The binder covers a face of a BrnT family toxin from Phyllobacterium where β-strands and their adjoining loops mix hydrophobic side chains with acidic ones, with a helix at one edge. The binder is a nanobody of 113 residues. All structures and effects reported here come from computational prediction, and none has been measured.

Target sequence: MSKFEWDEEKAKRNLRKHGVAFEILDQFEFDTAIEWIDDRYDYGEERIIATAFAGNKLYRLVYTMRGFAPRAISLREANRKEVDEYVRAKKQNMD

Starting binder sequence: QVQLVESGGGLVQPGRSLRLSCAASGYTSIFVYMAWYRQAPGKQRELVASINIGGKANYADSVKGRFTISRDNGKNTVYLQMNSLKPEDTAVYYCNVPLRSYWGQGTQVTVSS

Folding the sequences together gives this model.
Amino acid sequence: MSKFEWDEEKAKRNLRKHGVAFEILDQFEFDTAIEWIDDRYDYGEERIIATAFAGNKLYRLVYTMRGFAPRAISLREANRKEVDEYVRAKKQNMD
Amino acid sequence: QVQLVESGGGLVQPGRSLRLSCAASGYTSIFVYMAWYRQAPGKQRELVASINIGGKANYADSVKGRFTISRDNGKNTVYLQMNSLKPEDTAVYYCNVPLRSYWGQGTQVTVSS
């Protein structure tokens, strides 16, 4: 059960830019997600990048945790490189 | 399949300390966040503490200054040091990787005079 929070204006921008509604996060398969910290910049908060399926497509989610409450920042379909990274990481987790 | 095993609970008098451990198995990578929750009879499960991969911790107000979460990334293990225990801390304590559906059986902590 997902209790994601988000800024509605960011959700609208994400939908226009990526064609993906944040509501799809109800289907996001966190149990099989690959995650890492997004440390490319000092965002003033930690941002987490997660790659996982929602339905039959692989997505890239950027989110942050505020205590228990996850907050979505961006969501889009994974590109070829990210699909490859997911596959490699899954092989490592199965060894 | 990931399994979470909590240990270290017990029956203690108020003011005493306990150290809980939780080991994750079936996963060789490191989780970005790990957390402790607790659930007292008749109450909703609540977040007690969380810790990220870099060691930054967050705490519920009711336990700040008394509880310390820590982790050993090499073992995918998270700990909860519980000092100055109160009867209100009585609960089953669970570790969890936030947003994941994996739950163990938990470990009972009972604080009673």

Numbering is sequential along each chain and follows no antibody scheme. Mutations always refer to the binder, and each variant is made from the baseline, the best design up to that point.

S101→N + Y102→F alters two CDR3 residues that hydrogen-bond to target D31, the tyrosine also packing against it. The predicted interaction loses a great deal of strength against the baseline. No reliable pose emerges. Disturbed bonding to target D31 is a plausible cause, though the two mutations cannot be separated.

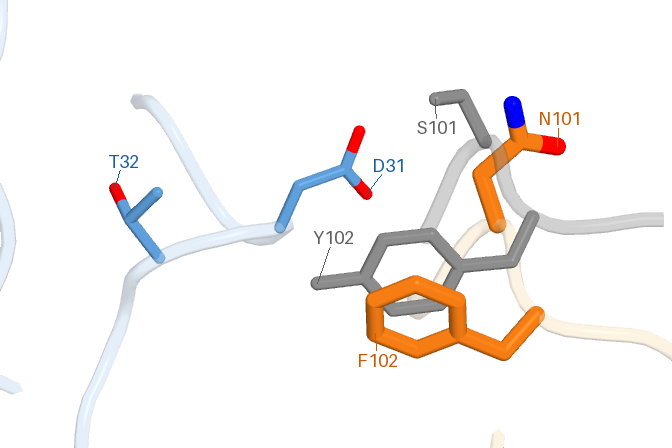
S101→N + Y102→F beside target D31 and T32, with old side chains in gray, new ones in orange and target residues in blue. Each close-up shows one of several predicted models, with close polar atoms joined by dashes; the discussion ignores those that don't recur across predictions.

L99→V + Y102→L replaces that same tyrosine and a CDR3 leucine that rests in a hydrophobic patch of target F4, F30, Y63 and P70. The pair is predicted to weaken the interaction severely. The binder again has no dependable placement. Valine may be too short for the patch, and leucine lacks the tyrosine hydroxyl.

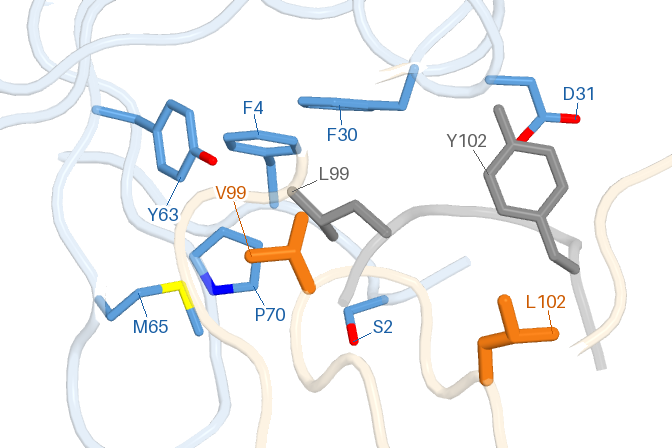
L99→V + Y102→L with target F4, F30, D31, Y63, M65 and P70.

S101→K changes only the serine, which bonds to target D31 through both backbone and side chain. This variant is thought to leave the binder less able to bind, and its pose is uncertain. Although lysine complements the charge of aspartate, it probably cannot reproduce the close hydrogen bond of a small hydroxyl.

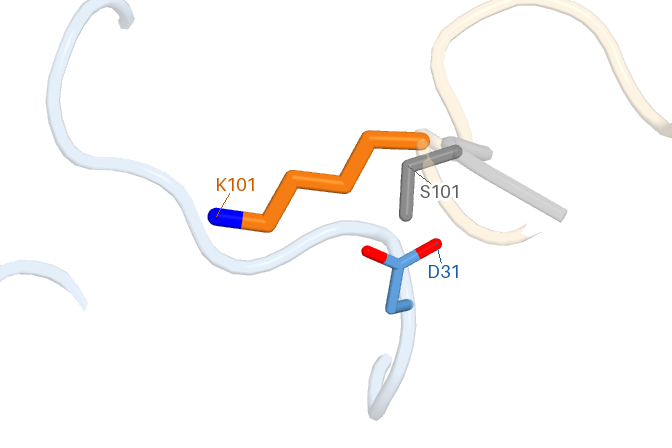
S101→K next to target D31.

G54→R adds a side chain at a CDR2 position with no consistent target contact. In the model, it renders the binder more potent. The arginine lies against target I37 and E46 and forms a salt bridge with E46, while binder V32 loses touch with target I37. A long cationic side chain appears to suit this acidic edge, and the variant becomes the baseline.

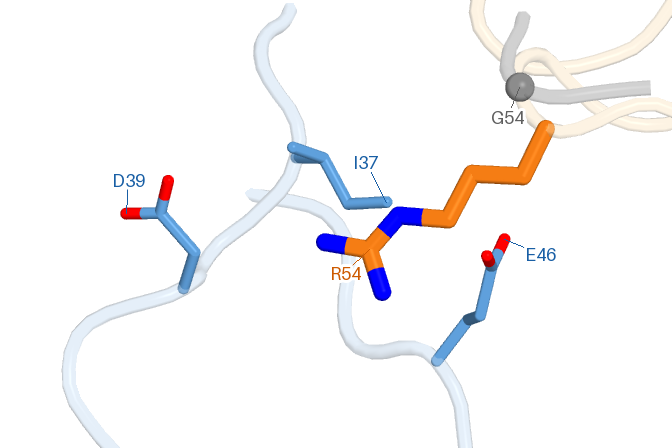
G54→R with target I37, D39 and E46.

L99→T puts a small polar residue in place of the leucine on target F4, F30, Y63 and P70. Modelled with the target, the variant is seemingly a much weaker binder. No clear pose is found, probably because threonine covers too little of the hydrophobic patch.

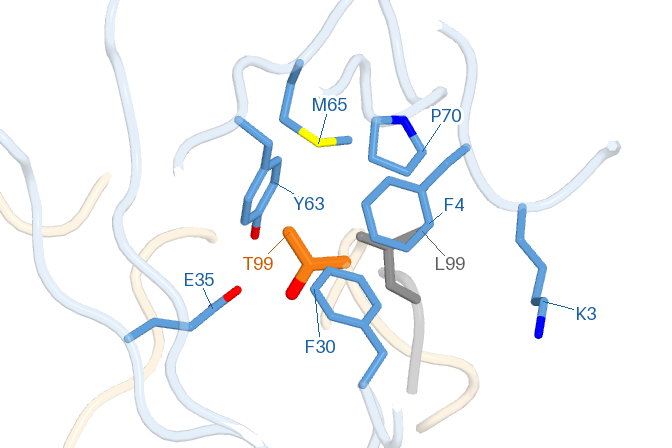
L99→T among target K3, F4, F30, E35, Y63, M65 and P70.

Y102→E replaces the ring that lies against target D31. The computed interaction loses strength sharply. The glutamate places a negative charge close to that aspartate, and repulsion is the likely cause. Contacts shift elsewhere too: CDR3 gains backbone hydrogen bonds to target K3, while binder R54 stops packing on target I37 and E46.

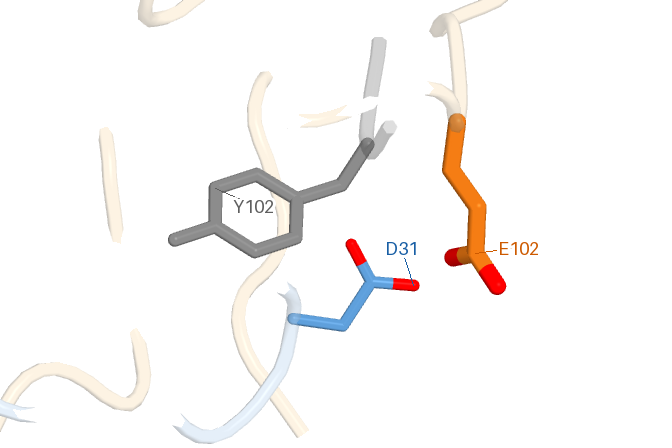
Y102→E beside target D31.

N52→S + L99→F changes a CDR2 asparagine that bonds to and packs against target E46, along with the leucine in the hydrophobic patch. The prediction leaves the interaction about as it was. Serine keeps the hydrogen bond, and phenylalanine trades target F4 for M65. Binder Y33 gains a bond to target E46 as binder R54 loses its salt bridge there, so gains and losses may cancel. The baseline stays.

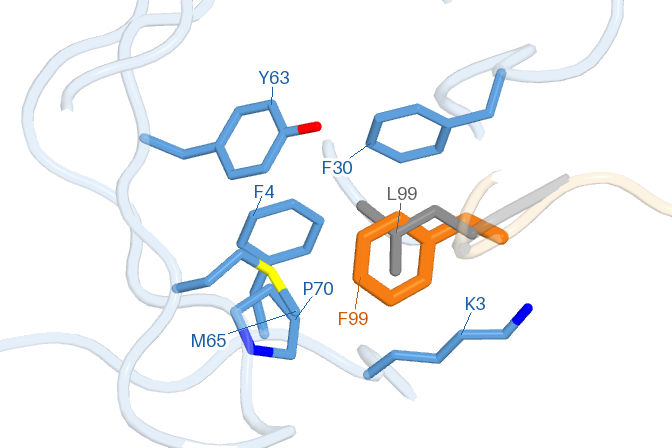
L99→F, one of the two mutations, with target K3, F4, F30, Y63, M65 and P70.

Y27→F + I30→E + L99→T + Y102→F involves two CDR1 residues, the first bonded to the backbone of target E35 and the second grazing that residue, plus the CDR3 contacts with the patch and target D31. The variant is expected to be less able to bind. Binder F27 loses the hydrogen bond, E30 remains marginal and F102 still meets target D31. The threonine touches target F30, M65 and P70 but misses F4 and Y63. Why this set costs less than L99→T alone is unclear from the contacts.

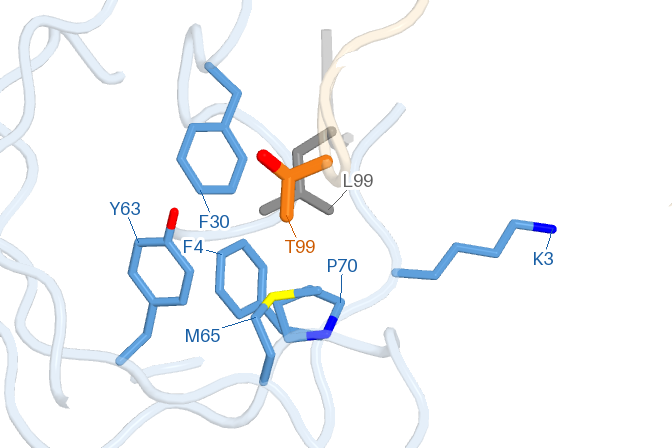
L99→T, one of the four mutations, with target K3, F4, F30, Y63, M65 and P70.

G26→K + S50→G alters a CDR1 glycine that brushes target N93 and a CDR2 serine that packs against target F68. The modelled binder is less potent than the baseline. Lysine adds no firm contact and glycine hardly reaches target F68, so the lost packing may be responsible.

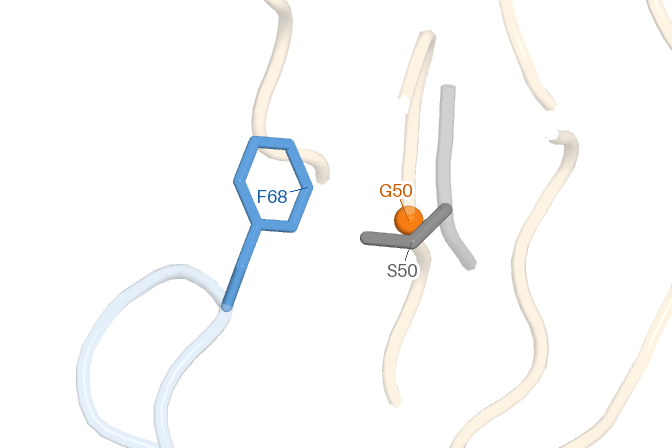
S50→G, one of the two mutations, near target F68.

L99→F now stands alone, replacing the leucine on target F4, F30, Y63 and P70. In the computed complex, the variant is seemingly no different as a binder. The ring again exchanges target F4 for M65, which suggests that the patch accepts either large hydrophobic residue. The leucine remains in the baseline.

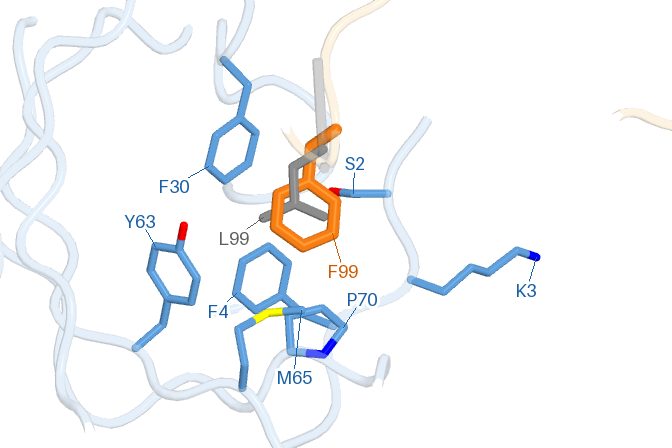
L99→F surrounded by target K3, F4, F30, Y63, M65 and P70.

T28→P + P98→V changes a CDR1 threonine that hydrogen-bonds to target N93 through backbone and side chain, and a CDR3 proline with no regular contact. The predicted interaction loses strength. Valine gains packing on target M65, but the new proline only rests against target N93. With neither an amide hydrogen nor a hydroxyl, it cannot make the threonine's bonds, which may account for the loss.

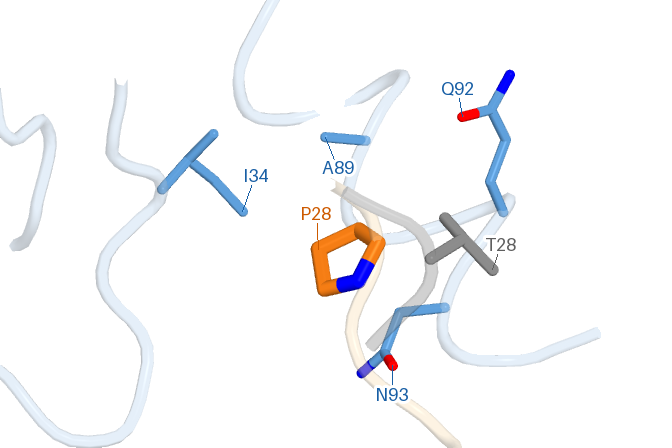
T28→P, one of the two mutations, with target I34, A89, Q92 and N93.

S29→G + N58→D replaces a CDR1 serine that skims target E35 and a CDR2 asparagine that packs on target F68. The pair is predicted to strengthen the interaction. Both new residues make less contact than the old, but binder Y27 now packs on target I34 and binder T28 gains a bond to the backbone of target N93. Glycine may let CDR1 settle differently, although neither mutation is tested alone. Both enter the baseline.

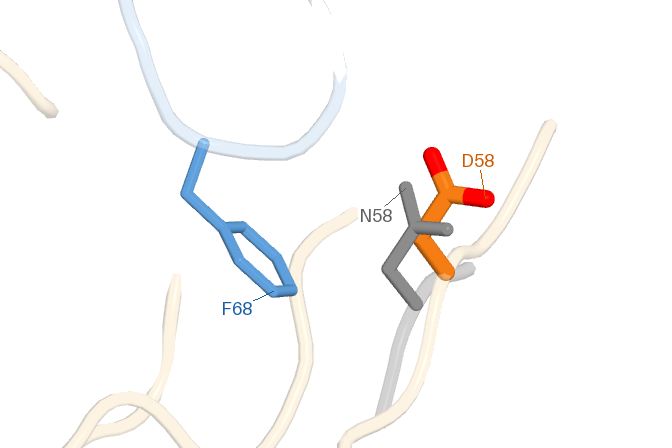
N58→D, one of the two mutations, beside target F68.

Y59→V + P98→A alters a CDR2 tyrosine with no lasting target contact and the proline that now grazes target M65. The model suggests a binder less able to bind. Contacts at both positions are unchanged, and binder T28 loses its bond to the backbone of target N93. The contacts offer little explanation, so the effect may act through loop shape.

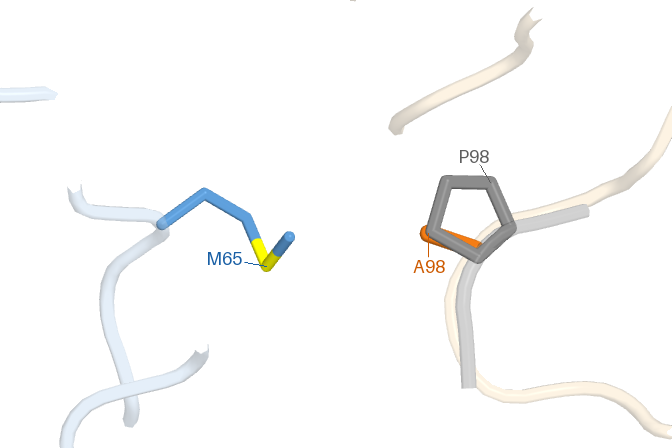
P98→A, one of the two mutations, near target M65.

G26→L + Y59→W + R100→Y + S101→N combines two peripheral positions with the serine bonded to target D31 and a heavily engaged CDR3 arginine. That arginine packs on target F30, bonds to the backbone of target F30 and A33, and forms a salt bridge with target E35. The set is expected to render the binder far less potent. No credible pose remains, plausibly because two neighboring polar anchors change at once.

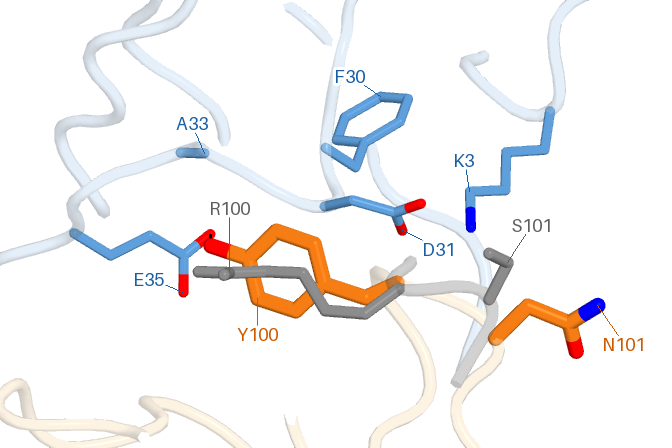
R100→Y + S101→N, two of the four mutations, with target K3, F30, D31, A33 and E35.

T28→Q + F31→Y + N52→T + R100→L replaces the threonine that engages target Q92 and N93, two residues lightly touching target E35 and E46 respectively, and the same arginine. The modelled variant appears to be a far weaker binder. Binder T52 gains a bond to target E46 and Y31 stays marginal, but Q28 merely packs on target N93 and L100 on target D31. The missing hydrogen bonds and salt bridge probably outweigh the gain.

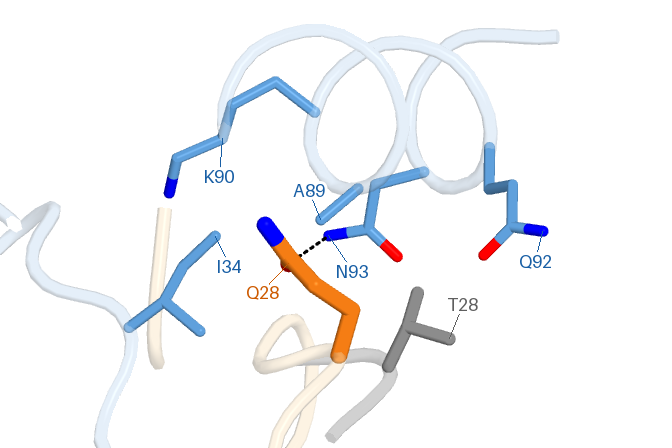
T28→Q, one of the four mutations, with target I34, A89, K90, Q92 and N93.

I30→S + N52→S + P98→M + L99→F changes three residues in faint contact with target E35, E46 and M65 respectively, plus the leucine in the patch. The computed interaction gains strength over the baseline. Binder S30 makes a backbone-to-backbone hydrogen bond with target E35, and binder S52 and Y33 both bond to target E46. The methionine only brushes target M65 and F68, while the phenylalanine covers target K3, F30, Y63, M65 and P70. Since N52→S + L99→F was neutral earlier, the gain may depend on the other two mutations or on the combination. All four are carried forward.

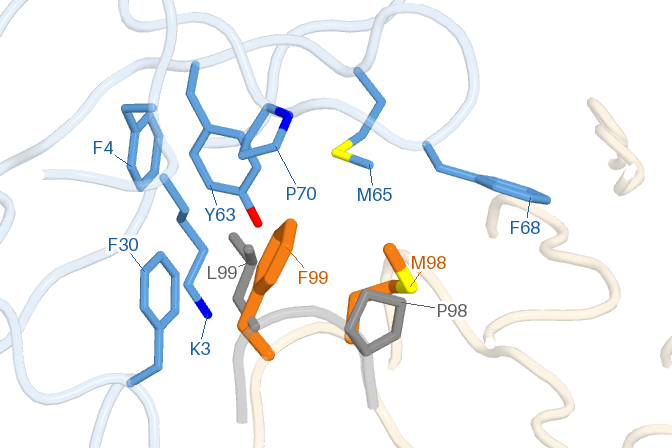
L99→F + P98→M, two of the four mutations, with target K3, F4, F30, Y63, M65, F68 and P70.

Y27→N + S52→K + S101→K + Y102→R alters a tyrosine grazing target A33 to E35, the serine bonded to target E46, and both residues on target D31. The prediction is a greatly weakened interaction. Binder K52 packs on target E46 and bonds instead to the backbone of target M65. Binder K101 keeps only its backbone bond to target D31, R102 scarcely reaches that aspartate, and R100 loses its salt bridge. Added positive charge seems a poor substitute for well-placed hydrogen bonds.

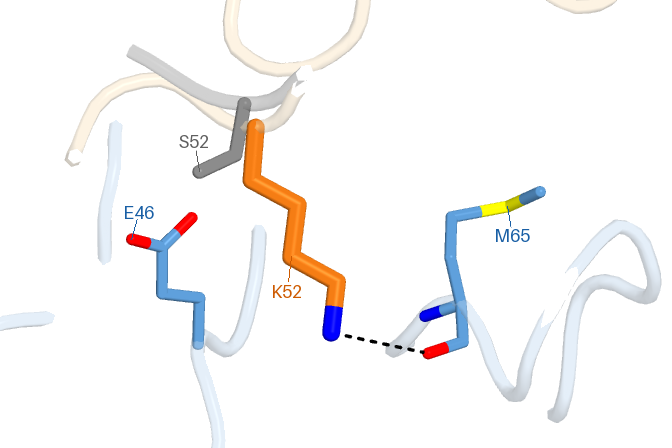
S52→K, one of the four mutations, with target E46 and M65.

F99→M + S101→L replaces the ring in the hydrophobic patch and the serine on target D31. The variant is predicted to be much less able to bind. Methionine reaches target F4, F30 and P70 but loses K3, Y63 and M65. Leucine keeps the backbone bond to target D31 but has no hydroxyl to offer. Either change could contribute.

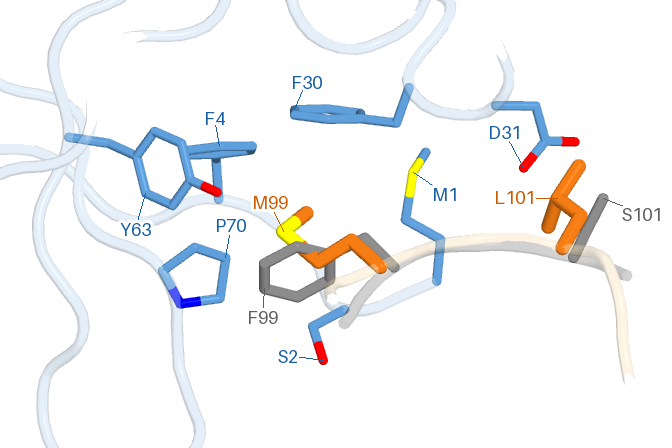
F99→M + S101→L with target F4, F30, D31, Y63 and P70.

M98→Y + R100→Y changes the methionine brushing target M65 and F68 and the arginine that engages target F30 and E35. The pair renders the modelled binder less potent. The new tyrosines pack on target M65 and D31 respectively, while binder Y102 loses its contact with target D31. Packing apparently does not repay the arginine's lost salt bridge and hydrogen bond.

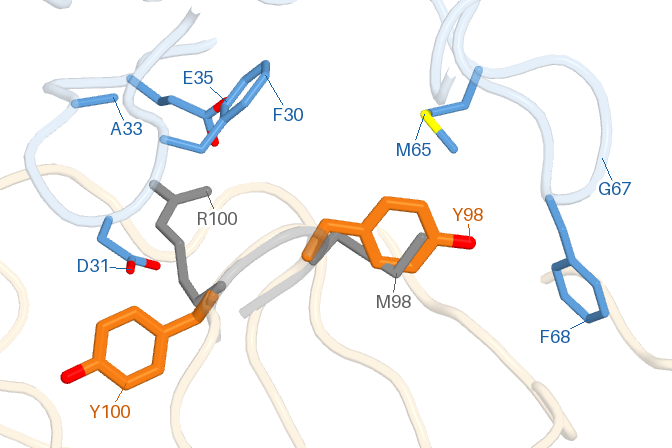
M98→Y + R100→Y with target F30, D31, A33, E35, M65, G67 and F68.

The best design overall carries S29→G + I30→S + N52→S + G54→R + N58→D + P98→M + L99→F. It is predicted to bind far better than the starting nanobody, with moderate confidence in the modelled interface.

Final binder sequence: QVQLVESGGGLVQPGRSLRLSCAASGYTGSFVYMAWYRQAPGKQRELVASISIRGKADYADSVKGRFTISRDNGKNTVYLQMNSLKPEDTAVYYCNVMFRSYWGQGTQVTVSS

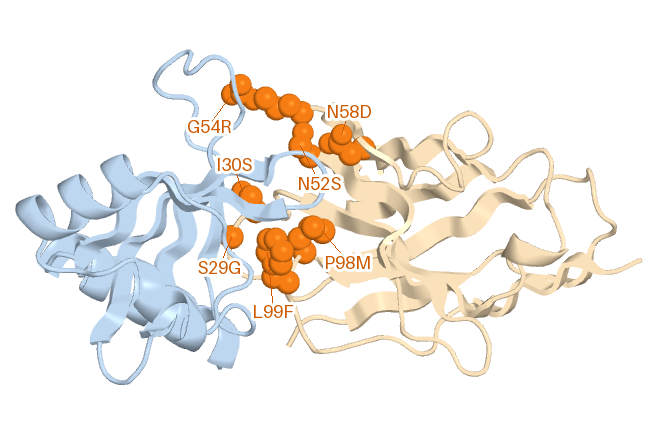
The whole final complex, with the target in pale blue, the binder in pale orange and side chains that differ from the start as orange spheres.

Against this target, the predictions favor a CDR3 with leucine or phenylalanine at binder position 99, covering the patch around target F30, Y63 and P70. Next come arginine at 100 to pair with target E35, serine at 101 to hydrogen-bond to target D31, and tyrosine at 102 to lie against that aspartate. The evidence for the arginine comes only from combined mutations.

In CDR2, they favor a small hydrogen-bonding residue at binder position 52 facing target E46, and arginine at 54, which packs on target I37 and pairs with target D39 in the final model. Binder L47, S50 and D58 cover target F68. In CDR1, the favored design keeps T28 by the target helix, a backbone bond from S30 to target E35, and V32 and Y33 against target I48 and nearby strand residues.

The predictions disfavor short or polar side chains at binder position 99, bulkier replacements for S101, and a negative charge beside target D31. Positive charge appears useful where it reaches an acidic partner from a previously unused position, but not where it displaces an existing hydrogen bond.